The target was a single-strand binding protein family protein from Facklamia.

Target sequence: MSEKFQYKGQVSYQKIIKASDPTLVLFKLKLIDHPLNPTNLIGKEFTALIARKALTFMFEVIIGDYILIYGHFNAKNQFITEKYLIEKRMPRSYEKIIKQLPPHKNL

Starting nanobody, numbered sequentially along the chain: EVQLVESGGGLVQPGGSLRLSCTASGMISSIFRMGWYRQAPGNQRELAATITKGGDTYYADSVKGRFTISRDKNTVYLQMNSLKPEDTAVYYCHLIDDTGGSKLAEYWGQGTQVTVSS

The predicted pose of the binder on its target:
Amino acid sequence: MSEKFQYKGQVSYQKIIKASDPTLVLFKLKLIDHPLNPTNLIGKEFTALIARKALTFMFEVIIGDYILIYGHFNAKNQFITEKYLIEKRMPRSYEKIIKQLPPHKNL
Amino acid sequence: EVQLVESGGGLVQPGGSLRLSCTASGMISSIFRMGWYRQAPGNQRELAATITKGGDTYYADSVKGRFTISRDKNTVYLQMNSLKPEDTAVYYCHLIDDTGGSKLAEYWGQGTQVTVSS
């Protein structure tokens, strides 16, 4: 079984990098000063992937949100997100949400 | 629906001890993490201690060596020793429940007051 890790940060970037089989979202967190984060990573940008329910993640999480992520590193040393929690939400607007979703004519 | 009921707060002199407890009840699927946050007047809520499903513990630097978190099923405890006036705060029980999806669920207790005063 793979070792599991947890990180807390503010979302600074997210993008669909694979559209299907499965949909894959890449996102970045600026890690906050918190006991769950390794001291040497605080304040740095941390890159993670999510495949399970990736479009739901893109819809529910926006840039600026503070989230907890839980998952593992794969053989390529990429972090694969298994669980997330939105801990502090930025104000939502329809325009921000739409900009994070793929263009509808490609669906 | 999940409910968190804290107990064990109170007034204690510097150097004293208190033990907080919190019992989670209701429709709990699988406890991912339980813990204690605290909030002093005029400050933001901050982590004091947390314990994962697997029993790993994490502490704020300000409480390491003095506080001990433990869990028995749906009840989490915080043993607070060598208490200082700066530990004065409302202590909130915190639960993260894993409902099987990718998104976790978060719950908070109503808080219990701890006052450390000479």

Every structure and every shift in binding described here was a computational prediction, untested by measurement.

## Mutant 1

We began in the binder's CDR3 with K103->N, which ranked far worse than the starting design. The lysine had rested against the target's Y84 and formed a salt bridge with its E60. Asparagine is shorter and neutral, so losing that bridge was a likely reason why the mutant could not be placed reliably on the target.

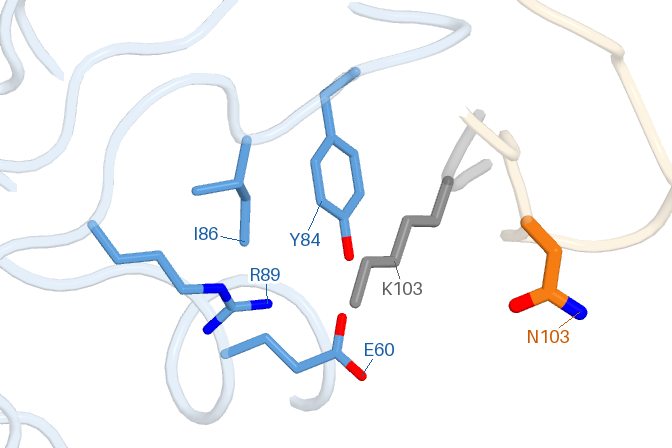
K103->N laid onto the earlier pose, with the old side chain gray, the new one orange, and target residues E60, Y84, I86 and R89 blue. These views use one predicted model apiece and draw its polar contacts as dashes; the text follows the consensus of the predictions, so the two can differ.

## Mutant 2

Next came Y58->W + L104->A, and it ranked far below the start. Y58, in CDR2, had touched target L36, while L104, in CDR3, had nestled against target K83, Y84 and L85. Alanine could in principle keep the backbone hydrogen bond to Y84, but offered much less hydrophobic surface. The bulkier tryptophan may also have hurt.

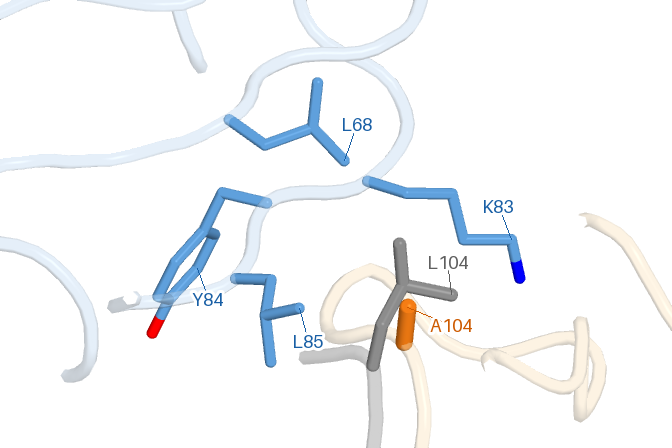
L104->A beside target L68, K83, Y84 and L85.

## Mutant 3

With F32->Y + Y59->F, the ranking was much worse. In CDR1, F32 had leaned on target Q6 and Y70, whereas Y59 in CDR2 had only grazed target P35. One ring gained a hydroxyl and the other lost one. Its closer involvement made position 32 the likelier culprit, though neither replacement was tested alone.

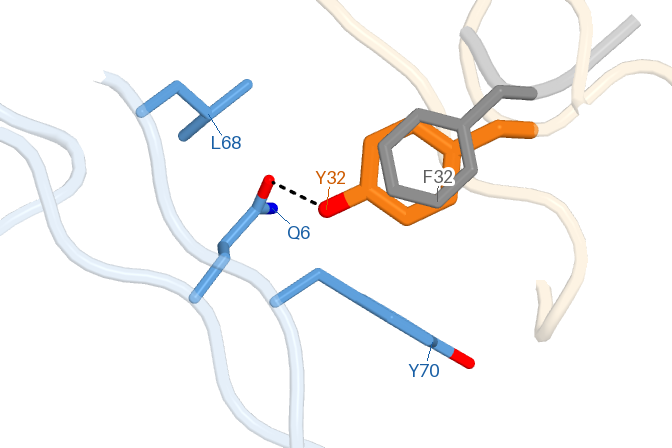
F32->Y with target Q6, L68 and Y70.

## Mutant 4

Two CDR3 replacements, S102->G + E106->D, together ranked far worse. S102 had hydrogen-bonded to the backbone of target R52 and Y84, and E106 had lain against target L85, near the like-charged E87. Glycine removed a hydroxyl and may have loosened the loop, while aspartate shortened the side chain but kept its charge. Either could have mattered.

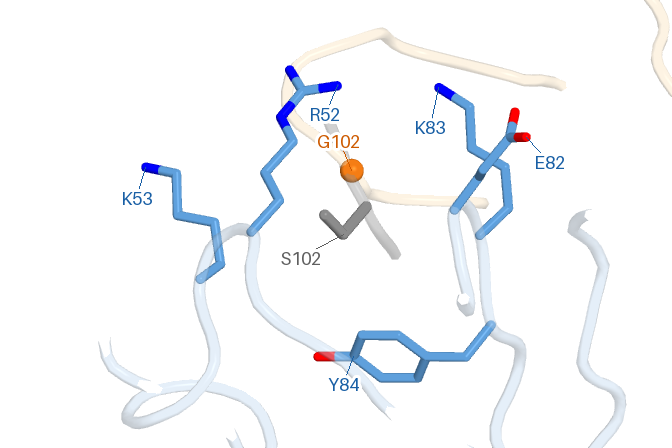
S102->G overlaid on the earlier pose, among target R52, K53, E82, K83 and Y84.

## Mutant 5

What about R33->L + Y58->F? It ranked much worse, with no dependable binding arrangement. R33, in CDR1, had made a hydrogen bond to target Q6 that a leucine side chain could not supply. Position 58, which had met target L36, kept its ring but lost its hydroxyl. The cost of each remained unresolved.

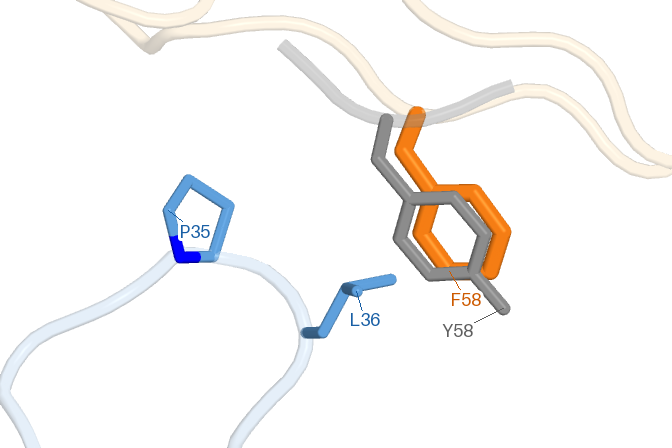
Y58->F next to target P35 and L36.

## Mutant 6

D98->N, alone in CDR3, ranked far worse than the start. The aspartate had formed a salt bridge with target K83. Notice how little changed: asparagine has nearly the same size and shape, but no charge. That pointed to the negative charge as what this position needed.

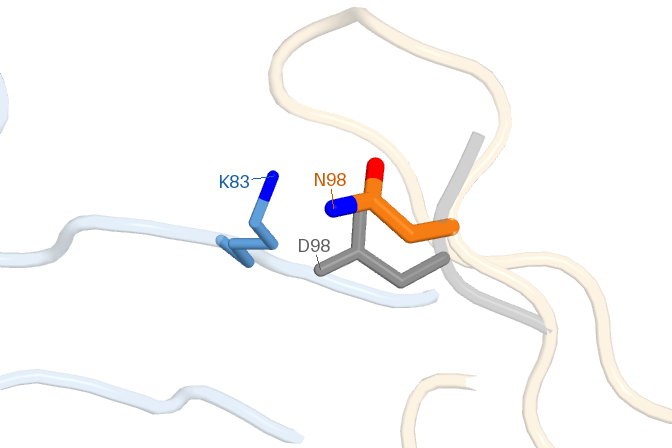
D98->N with target K83.

## Mutant 7

K103->R ranked better and became the best design so far. Arginine kept the salt bridge to target E60 and the contact with Y84, and also reached I86, although target R89 remained close with its like charge. The longer, broader cation plausibly fitted this surface better. Elsewhere, binder Y58 picked up target P35, while in the framework Y37 lost its hydrogen bond to target K8 and L47 let go of target H34 and P35.

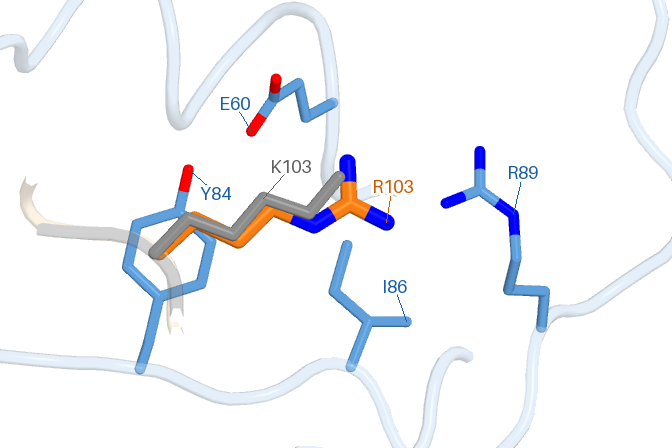
K103->R among target E60, Y84, I86 and R89.

## Mutant 8

Added to the R103 design, F32->I + E106->H ranked far worse. F32 had been lying against target Y70, and E106 against target L85. Isoleucine traded a flat ring for a branched chain, perhaps a poor partner for tyrosine. Histidine removed the negative charge near target E87, but any benefit from that failed to rescue the pair.

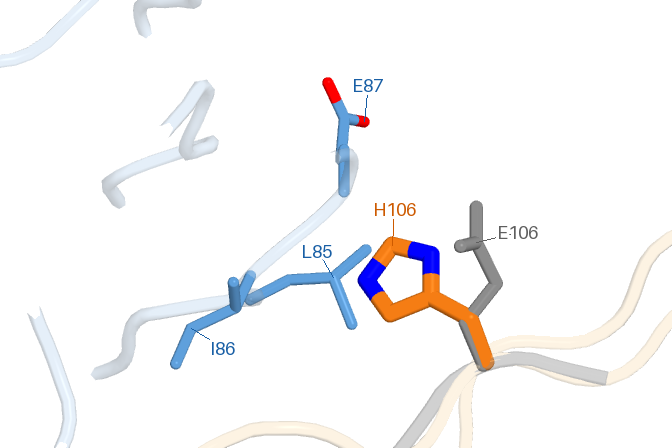
E106->H placed on the earlier pose, beside target L85, I86 and E87.

## Mutant 9

A much worse ranking followed D98->G + A105->R, both in CDR3. Glycine gave up the salt bridge to target K83, which already looked important. A105 had merely brushed target L85, and a large cation there may have caused trouble of its own.

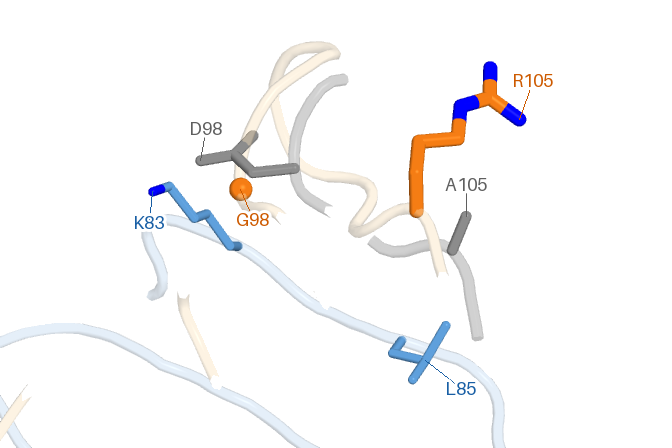
D98->G + A105->R with target K83 and L85.

## Mutant 10

A105->N + E106->Q ranked better than the best design so far, and both were carried forward alongside R103. Asparagine, like alanine, hardly met target L85. Glutamine stayed against L85, shed the negative charge near target E87, and hydrogen-bonded to that residue's backbone. Exchanging repulsion for a hydrogen bond seemed the likeliest explanation, although no mutant isolated it. Meanwhile, binder R103 lost touch with target I86, so that contact appeared dispensable.

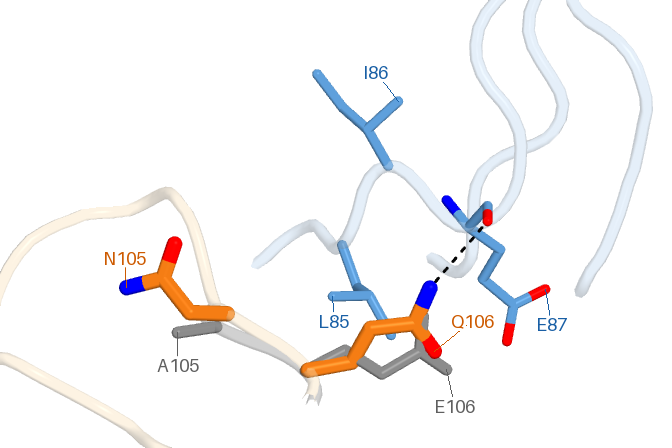
A105->N + E106->Q alongside target L85, I86 and E87.

## Mutant 11

On that new background, R103->Y ranked far worse. Arginine had bridged to target E60 while resting on Y84. Tyrosine offered a ring for packing but no positive charge, and the modelled complex became uncertain. As with asparagine, the missing salt bridge was the probable cause.

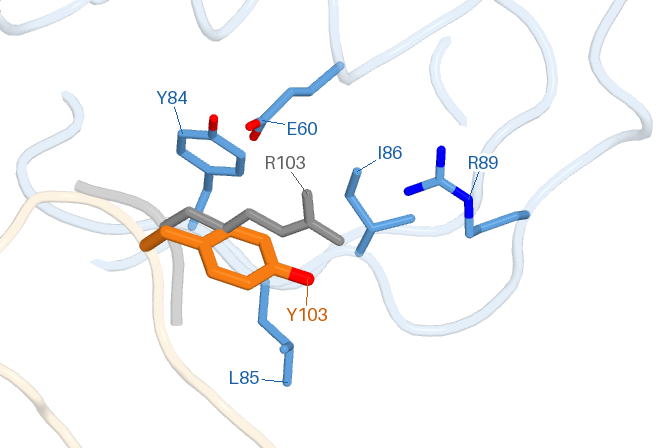
R103->Y amid target E60, Y84, L85, I86 and R89.

## Mutant 12

Then came R33->E + K53->R in the binder, which ranked better and took over as the best design so far. Glutamate preserved the hydrogen bond to target Q6 and removed a positive charge from beside target K8. Binder position 53, in CDR2, made no lasting contact before or after, so relief of repulsion at 33 was a reasonable but unproven reading. Binder L47 also regained target H34 and P35, while G100 lost its backbone hydrogen bond to target R52.

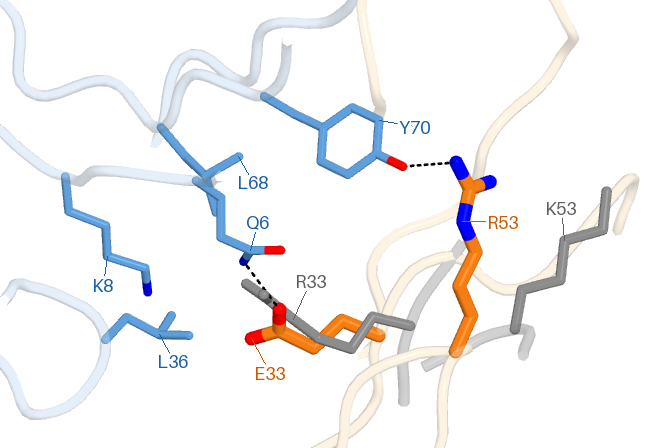
R33->E + K53->R, shown with target Q6, K8, L36, L68 and Y70.

## Mutant 13

Against that design, F32->Y + G100->T ranked much worse. F32 had sat against target Q6 and Y70, and G100, in CDR3, had scarcely reached target K83. Tyrosine at 32 had now appeared in two poorly ranked pairs, suggesting that its hydroxyl was unwelcome. But threonine could also have restricted a loop shape that glycine allowed.

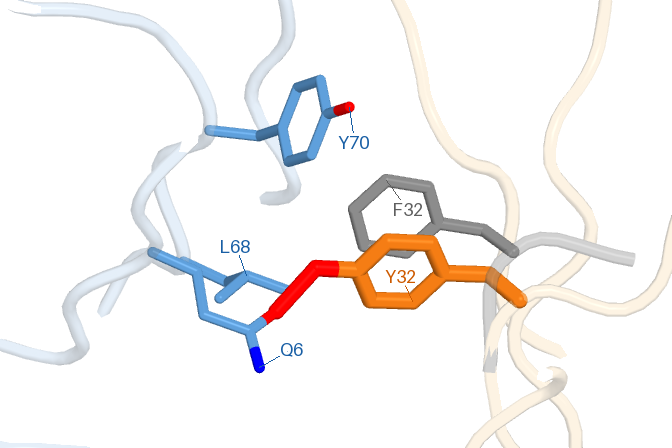
F32->Y near target Q6, L68 and Y70.

## Mutant 14

The single replacement L104->I ranked far worse. Leucine had fitted against target K83, Y84 and L85, pairing its backbone with that of Y84. Isoleucine has the same atoms but branches nearer the backbone, which may have upset both the packing and the pairing. Hydrophobicity alone was apparently not enough.

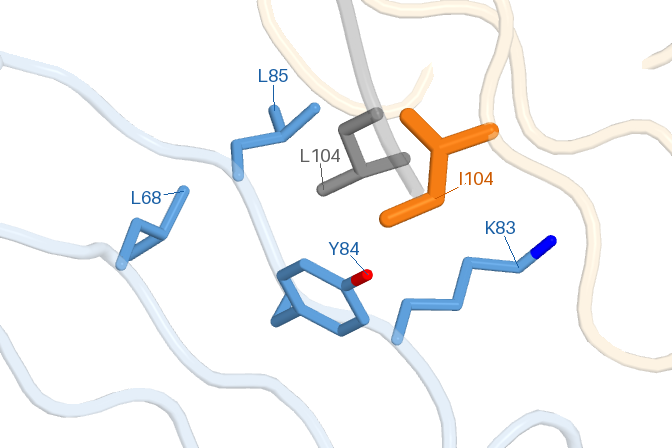
L104->I with target L68, K83, Y84 and L85.

## Mutant 15

And D98->W? That ranked far below the best design so far. A bulky, neutral ring replaced the small acid paired with target K83. Crowding was possible, but the lost charge was the simpler explanation, since it also accounted for asparagine.

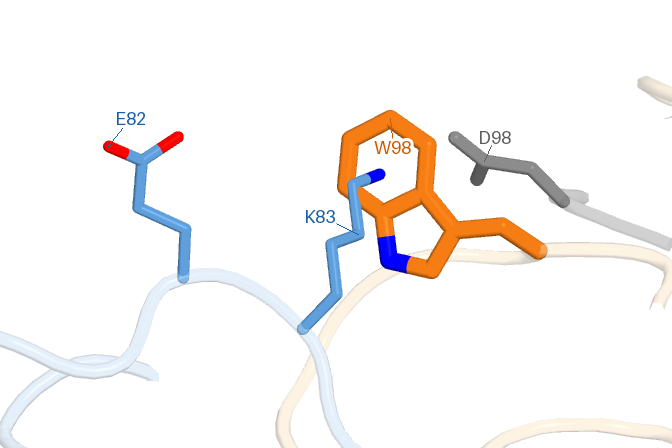
D98->W superimposed on the earlier pose, by target E82 and K83.

## Mutant 16

D98->Q + R103->N ranked much worse, and no trustworthy placement emerged. Neutral amides replaced the binder's partners for target K83 and E60. The two effects could not be separated here, but the result agreed with the single replacements: polar groups did not seem to substitute for salt bridges.

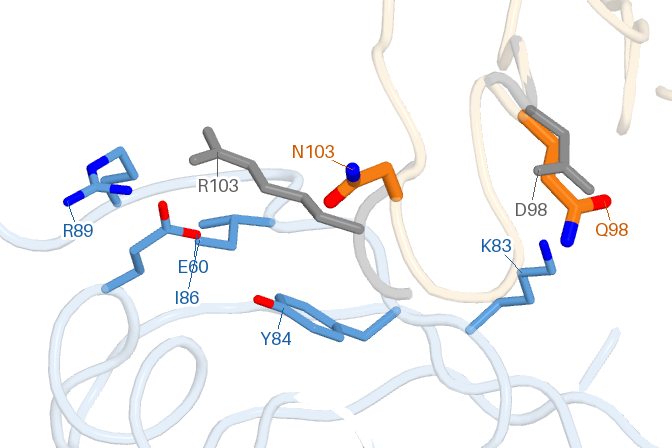
D98->Q + R103->N laid onto the earlier pose, with target E60, K83, Y84, I86 and R89.

## What the predictions favored

The best design overall was mutant 12, carrying R33->E + K53->R + K103->R + A105->N + E106->Q. It ranked far better than the start in predicted binding, and its interface was modelled with confidence.

Final sequence: EVQLVESGGGLVQPGGSLRLSCTASGMISSIFEMGWYRQAPGNQRELAATITRGGDTYYADSVKGRFTISRDKNTVYLQMNSLKPEDTAVYYCHLIDDTGGSRLNQYWGQGTQVTVSS

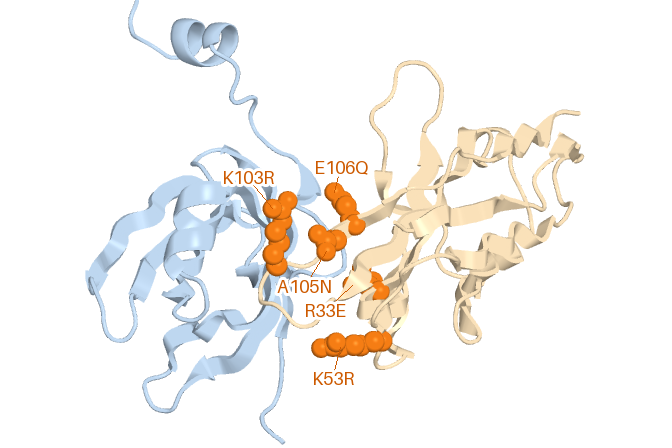
The whole final complex, with the target pale blue, the binder pale orange, and side chains that differ from the start as orange spheres.

So what did this target want? The predictions favored a CDR3 lying along the target strand from K83 to E87, with binder S102 and L104 bonded backbone to backbone with Y84, G101 bonded to K83, and I96 against L85. The clearest preferences, from single replacements, were aspartate at 98 facing target K83, a cation at 103 facing target E60, preferably arginine, and leucine at 104.

Paired replacements gave softer support for neutral glutamine at 106 beside target E87, glutamate at 33 bonding to target Q6, and phenylalanine at 32 against target Q6 and Y70. Around these, binder Y37 bonded to target K8 in the final model, and L47 and Y58 covered the target loop from H34 to L36.

The predictions argued against neutralizing either salt bridge or changing the branching at 104. More tentatively, they argued against shrinking L104, altering the ring at 32, or leaving like charges beside target K8 and E87.